A surface crowded with charge poses an awkward problem for a binder: burying an acid or a base means stripping away its water and offering something in return. This site on the molybdopterin synthase sulfur carrier subunit, from the Bacteroidota/Chlorobiota group, mixes acids and arginines with aromatic rings across helices and loops.

Target: MMVTVRLPGSLRSFAGNKSECSMDGATVDEVLQNLTKQYAGLRFQLYAESGELRRFVNIFVNKDDIRGLHAGHTNVRTGDVISIIPSIAGG

Starting antibody Fv: VH: EVQLQQSGAELVKPGASVKLSCTASGFTSTDYVLHWVKQRPEQGLEWIGRINTLLGVVKYDPKFQGKATITADTSSNSAYLQLSSLTSEDTAVYYCSRKEIFSSDEYWGQGTLVTVSA VL: DIQMTQSPSSLSASLGGKVTITCKASQDISIHLAWYQHKPGKGPRLLIHYAKILQPGIPSRFSGSGSGRDYSFSISNLEPEDIATYYCLQSYDLRTFGGGTKLEIK

Predicted complex (target, then binder):
């Protein structure tokens, strides 16, 4: 499945200054794995030393937060948009 | 198909050390987090610690600092748990668990019985 | 240190029935809560992560809910294969298992 990954301004420097990337994958996990394989600097921006996504990193498939779906196992289809959105600190 | 194979049962004397192994097969990545978990007879599960093989970082539950040492050898697809200064409280089944860093997949070994007896 | 209080420690229920197990954390763990099934002679089996998300291949008769400090796990339509000990696990800061719940089917 070919999906669009949208990057927030704070992460674009780790991905060749792109606001969007096309990535292959059948699940969110696979897409993020492929994204961080191509842009190694994103690994440490997205994942904590525990191996989990950082708490302040939210992942959406289209309009839906994956933590309300199936997390990394969430299926994706060609034409879906995965958005990486940092949480607002304040809490 | 993926598997975690743990080393065989150990019968050891108090005061000795033991080193348990957990060997992976069928995995394509060397970037994972491997956990060790303890279960004493008739007791619940206790988390011992983890090693992140990508970062080389090891974390322990404070109860096991000084008791447990977790290492990994990615060239042999193996992780290890060393237990030192064994006492009867170390008699337990020890499990390894592997989570791929860029995945929600989790795998468990079959457990290794360690019996500490005078 | 985050502590997990799991209740009850044991349950007896009938086939086809429903049981509910609870875990309370000593602090807010923001849905970083998993549920495991453990049978003697086998490694634990992850059933649910992020409080309510079923792992692939886990039947929908298993369910989880909760937020903050308070979490619940239920098994509906109980089957003989459900005889096991069940544990919650927090992963917010390090990892801590609950004390476990032994389930018997009468």
């Amino acid at each position: 499945m070919m999906v669009t990954v949208r990057l927030p301004g704070s992460l674009r420097s780790f991905a060749g200054n792109k606001s969007e990337c096309s990535m292959d994958g059948a699940t969110v996990d696979e897409v993020l794995q492929n994204l961080t394989k191509q842009y190694a600097g994103l690994r440490f921006q997205l994942y904590a030393e525990s191996g989990e996504l950082r708490r302040f990193v939210n992942i959406f498939v289209n309009k839906d937060d994956i933590r309300g779906l199936h997390a990394g196992h969430t299926n994706v289809r060609t034409g879906d948009v995965i958005s990486i959105i940092p949480s607002i600190a304040g809490g | 198909e993926v598997q975690l194979q743990q080393s065989g049962a150990e019968l050891v004397k108090p005061g000795a050390s033991v080193k348990l192994s957990c060997t992976a097969s069928g995995f394509t990545s060397t970037d994972y987090v491997l956990h060790w978990v303890k279960q004493r007879p008739e007791q619940g599960l206790e988390w011992i610690g983890r090693i992140n093989t990508l970062l080389g970082v090891v974390k322990y539950d404070p109860k096991f600092q000084g008791k447990a040492t977790i290492t990994a050898d990615t060239s042999s697809n193996s992780a290890y748990l060393q237990l030192s200064s064994l006492t009867s409280e170390d008699t337990a089944v020890y499990y390894c668990s592997r989570k791929e860093i860029f995945s929600s997949d989790e795998y468990w070994g079959q457990g290794t019985l360690v019996t500490v007896s005078a | 240190d985050i502590q997990m209080t799991q209740s009850p420690s044991s349950l007896s229920a009938s086939l086809g029935g429903k049981v509910t197990i609870t875990c309370k954390a000593s602090q807010d763990i923001s849905i970083h809560l998993a549920w495991y099934q453990h049978k003697p002679g086998k490694g634990p089996r992850l059933l649910i992560h992020y409080a309510k998300i079923l792992q692939p291949g886990i039947p929908s008769r298993f369910s989880g809910s909760g937020s903050g400090r308070d979490y619940s796990f239920s098994i509906s339509n109980l089957e003989p294969e459900d005889i096991a000990t069940y544990y919650c696990l927090q992963s917010y800061d390090l990892r801590t298992f609950g004390g476990g719940t032994k389930l018997e089917i009468k």

All structures and binding outcomes here are computer predictions, not measurements. Binder residues are marked HC (heavy chain) or LC (light chain), numbered sequentially along each chain; unmarked residues belong to the target.

At the start, CDR-H2 meets F44, E49 and S50, while CDR-H3 spans a patch that includes D29, Y47 and H73. The light chain covers R55 and parts of the stretch from R67 to H73. Each round mutates the working design, the best one so far.

## Round 1: HC D31→L

The predicted outcome of HC D31→L, compared with the starting design, is a gain in binding. Both side chains only graze R43 from CDR-H1, so contacts don't explain it, though leucine may be cheaper to shield from water. The mutation joins the working design.

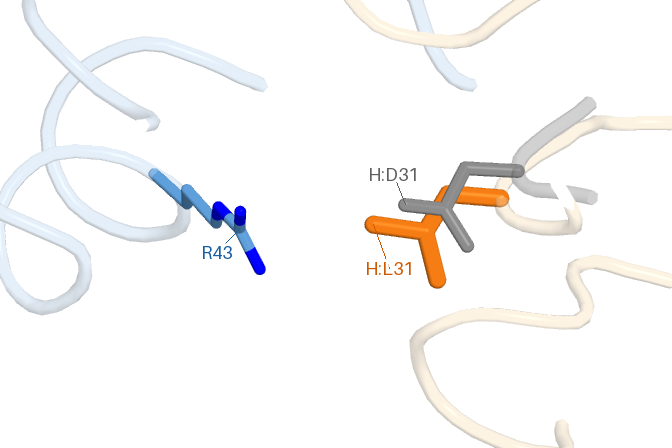
HC D31→L near R43, with the old side chain gray, the new one orange and target residues blue. Here and below, any dashes link polar atoms that lie close in one sampled model; the text counts only contacts that most of the models share.

## Round 2: HC S104→G

On this prediction, HC S104→G would make binding much weaker. This CDR-H3 serine hydrogen-bonds to D29 through both backbone and side chain, and rests against H73. Glycine keeps only a faint touch on D29 and may also loosen the loop. Serine stays.

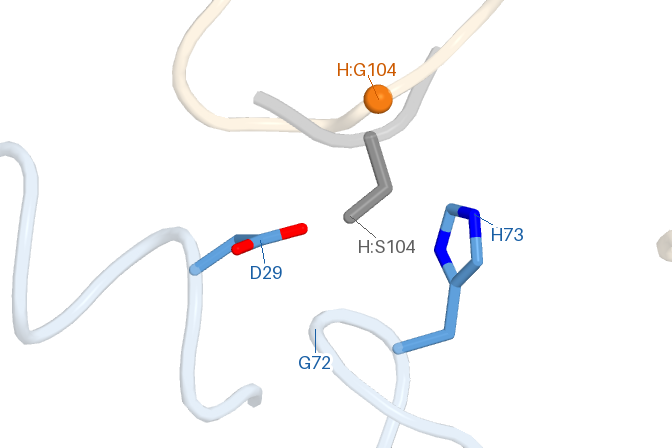
HC S104→G with D29, G72 and H73.

## Round 3: HC K99→I

The expected effect of HC K99→I on affinity is detrimental. In the working design, this CDR-H3 lysine hydrogen-bonds to the G51 backbone. Isoleucine, shorter and nonpolar, finds no lasting contact. HC S104 also loses its backbone bond to D29 and its H73 contact, and LC R95 loses a salt bridge with E52, suggesting that lysine helps position the surrounding loops. It is retained.

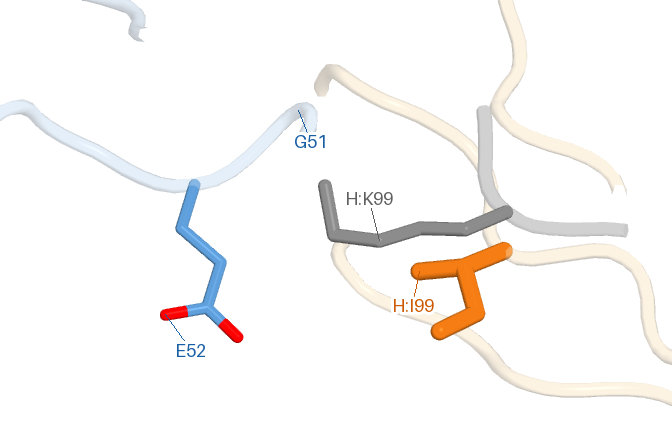
HC K99→I with G51 and E52.

## Round 4: LC Y50→L

The LC Y50→L variant's computed affinity is about maintained. Tyrosine in CDR-L2 leans on A71, which leucine hardly reaches. Contacts from LC H32 to R55 and from LC I53 to R67 also disappear, so this packing seems to contribute little. With no gain, the working design keeps tyrosine.

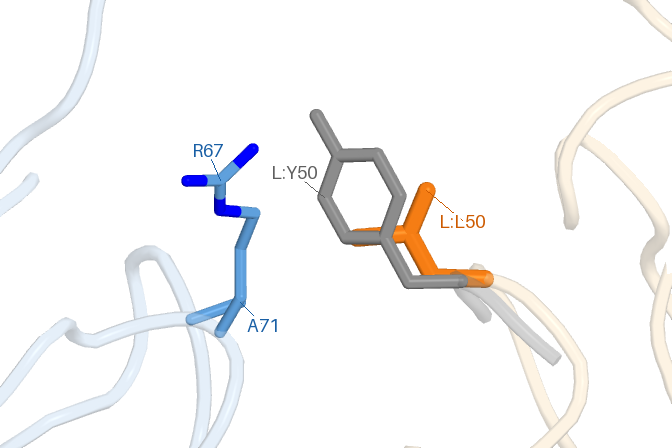
LC Y50→L with R67 and A71.

## Round 5: HC D105→W

With HC D105→W in place, the antibody is predicted to bind more tightly. The CDR-H3 aspartate merely brushes H73, whereas tryptophan settles against it, plausibly because a broad aromatic face suits the histidine ring. Elsewhere, HC V57 picks up E49 and LC I53 lets go of A71. Tryptophan is carried forward.

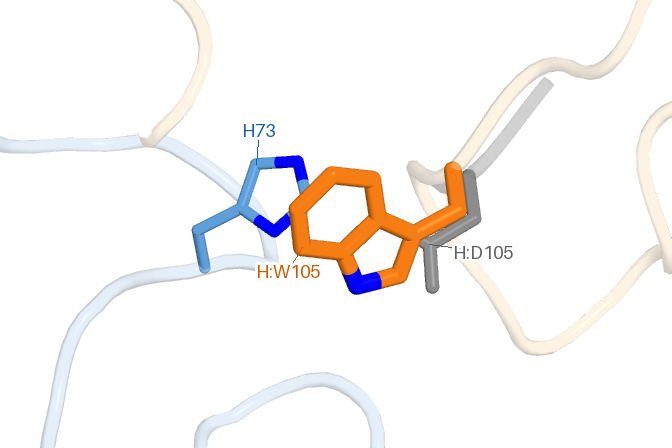
HC D105→W beside H73.

## Round 6: HC S104→T

Introduced into the working design, HC S104→T impairs modelled binding. Threonine preserves serine's hydrogen bonds to D29 and its contact with H73, even adding a hydrogen bond to H73 and packing against D29. Contacts alone don't explain the loss; perhaps the extra methyl group strains a snug fit. Serine remains.

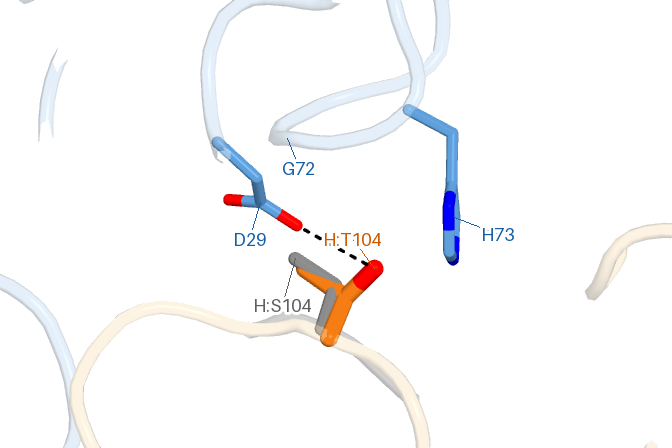
HC S104→T with D29, G72 and H73.

## Round 7: HC W105→R

Against the working design, HC W105→R comes out as a predicted loss. Arginine only skims H73, much as aspartate did, although LC I53 regains A71. Neither charge matches tryptophan, which supports the idea that ring packing is what counts here. Tryptophan keeps its place.

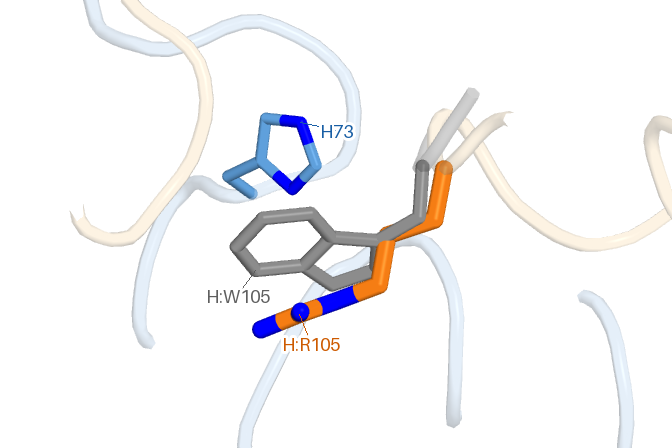
HC W105→R beside H73.

## Round 8: LC I53→Y

LC I53→Y would, by this prediction, weaken binding sharply. The CDR-L2 isoleucine nestles against R67 and H70. Tyrosine hydrogen-bonds to the R67 backbone and touches R67 and G68, but gives up H70, while LC Y50 loses A71. The longer ring probably disturbs how the loop sits on this helical stretch. The mutation is dropped.

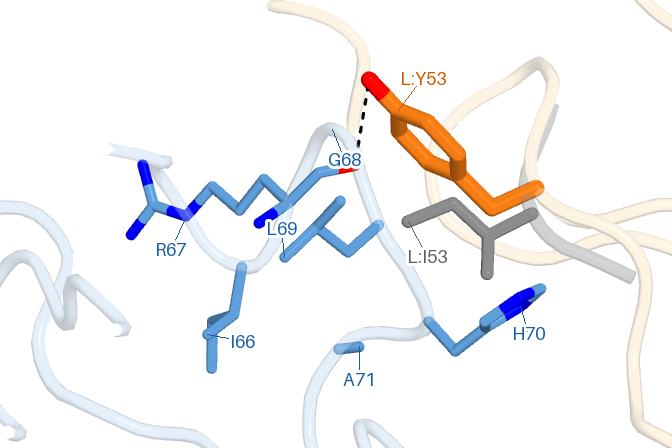
LC I53→Y with target residues I66 through A71.

## Round 9: HC L54→P

Little effect on affinity is expected from HC L54→P. Leucine in CDR-H2 lies against R43 and F44, and proline keeps only F44. A nonpolar touch on that ring may be all this position needs to supply. Leucine stays in the working design.

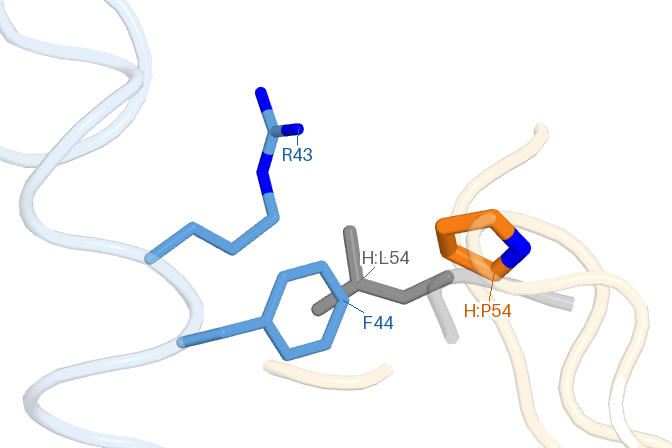
HC L54→P with R43 and F44.

## Round 10: HC L55→Y

The HC L55→Y variant's predicted affinity increases. Leucine at this CDR-H2 position contacts F44 and E49. Tyrosine holds on to both, extends over Y47 and A48, and hydrogen-bonds to R54 and the Y47 backbone. A ring tipped with a hydroxyl appears well matched to a patch offering both greasy surface and polar partners. The mutation is kept.

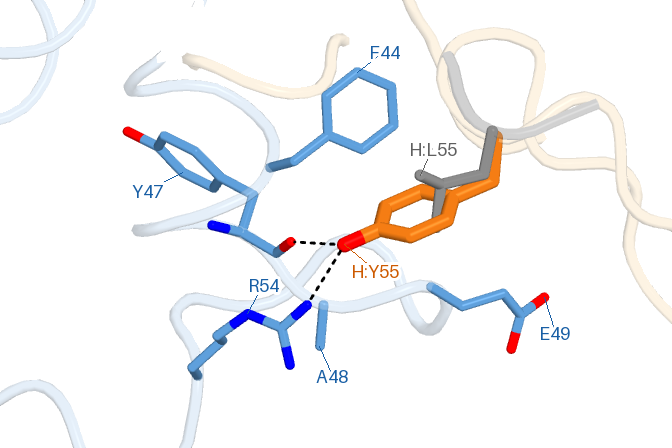
HC L55→Y with F44, Y47, A48, E49 and R54.

## Round 11: HC V57→H

With HC V57→H, the antibody is expected to bind about as before. Valine and histidine both sit against E49 from CDR-H2, and histidine's polar ring adds no hydrogen bond. The position looks tolerant, and valine is left in place.

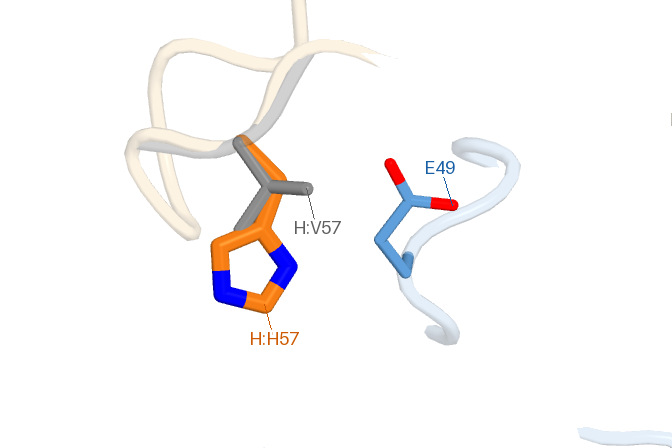
HC V57→H beside E49.

## Round 12: LC P56→N

In this binder, LC P56→N is predicted to impair binding. Both residues contact H73 from CDR-L2, so the contacts offer no explanation. Proline's rigidity may steady the loop, or its nonpolar ring may be the better neighbor for histidine. Proline is retained.

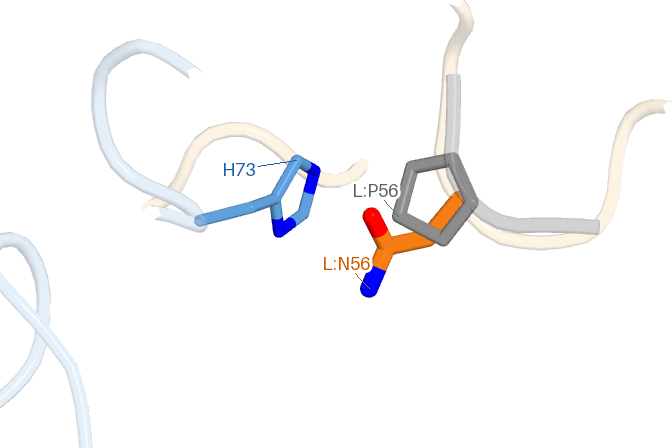
LC P56→N beside H73.

## Round 13: HC V33→N

The computed outcome for HC V33→N, relative to the working design, is a loss. Valine in CDR-H1 sits at the fringe of E49, S50 and G51. Asparagine hydrogen-bonds to the S50 backbone, and HC R50 gains a bond to the E49 backbone. These additions may fail to repay the cost of taking an amide out of water. Valine stays.

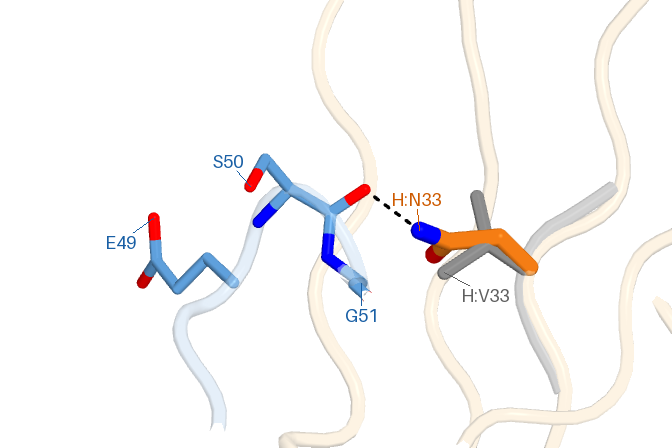
HC V33→N with E49, S50 and G51.

## Round 14: HC S104→R

As modelled, HC S104→R would make binding far weaker. Arginine still touches H73 but forfeits serine's hydrogen bonds to D29, despite carrying the complementary charge. HC K99 loses its bond to G51, and HC W105 comes off H73. New contacts from LC I53 to A71 and from the LC L54 backbone to H73 don't compensate. Arginine is probably too large for the space, and serine remains.

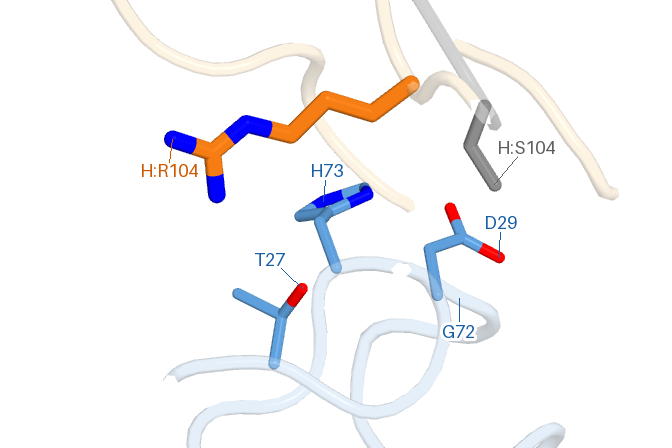
HC S104→R with T27, D29, G72 and H73.

## Round 15: HC I101→F

The predicted effect of HC I101→F on affinity is strongly detrimental. This CDR-H3 isoleucine rests on Y47. Phenylalanine keeps that contact and adds G51, while LC I53 regains A71, so the contacts leave the drop unexplained. The rigid ring may crowd the interface. Isoleucine is kept.

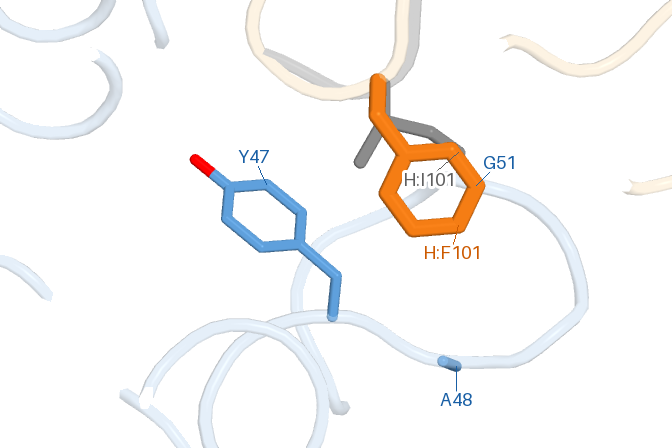
HC I101→F with Y47, A48 and G51.

## What the target asks of a binder

The best design overall carries HC D31→L/D105→W/L55→Y. It is predicted to bind far better than the starting antibody, and its interface is modelled with confidence.

Final sequence: VH: EVQLQQSGAELVKPGASVKLSCTASGFTSTLYVLHWVKQRPEQGLEWIGRINTLYGVVKYDPKFQGKATITADTSSNSAYLQLSSLTSEDTAVYYCSRKEIFSSWEYWGQGTLVTVSA VL: DIQMTQSPSSLSASLGGKVTITCKASQDISIHLAWYQHKPGKGPRLLIHYAKILQPGIPSRFSGSGSGRDYSFSISNLEPEDIATYYCLQSYDLRTFGGGTKLEIK

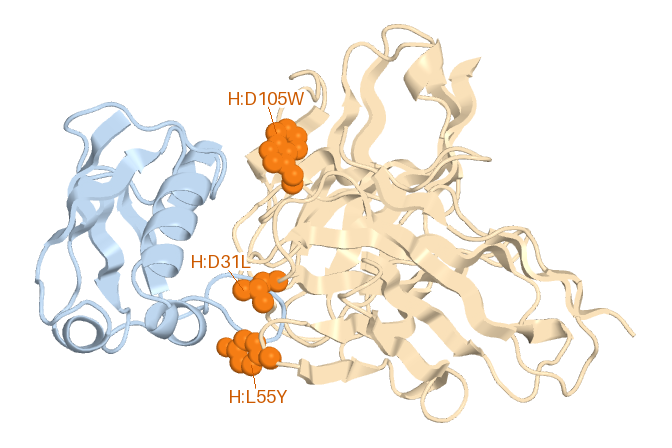
The whole final complex, with the target pale blue, the binder pale orange and side chains that differ from the start as orange spheres.

The predictions favor aromatic side chains in specific places: tyrosine at HC 55, packing on the F44–E49 patch and hydrogen-bonding there, and tryptophan at HC 105 against H73. They also prefer leucine to aspartate at HC 31, which in the final model rests on R43.

Around these, they favor keeping a small serine at HC 104 for D29, lysine at HC 99 for the G51 backbone, and compact nonpolar residues at HC I101, HC V33, LC I53 and LC P56. HC 54, HC 57 and LC 50 each tolerate the one substitution tried. The HC R50 salt bridge to E49 and the packing of HC F102 against Q33, R43 and Y47 appear in both the starting and final models, but their importance is untested.

Above all, the predictions argue against extra bulk at HC 101, HC 104 or LC 53, and against giving up the hydrogen bonds to D29. An added hydrogen bond alone is a poor guide, since several mutations gain one and still lose predicted affinity. The favored changes extend a residue's fit while preserving the contacts it already makes.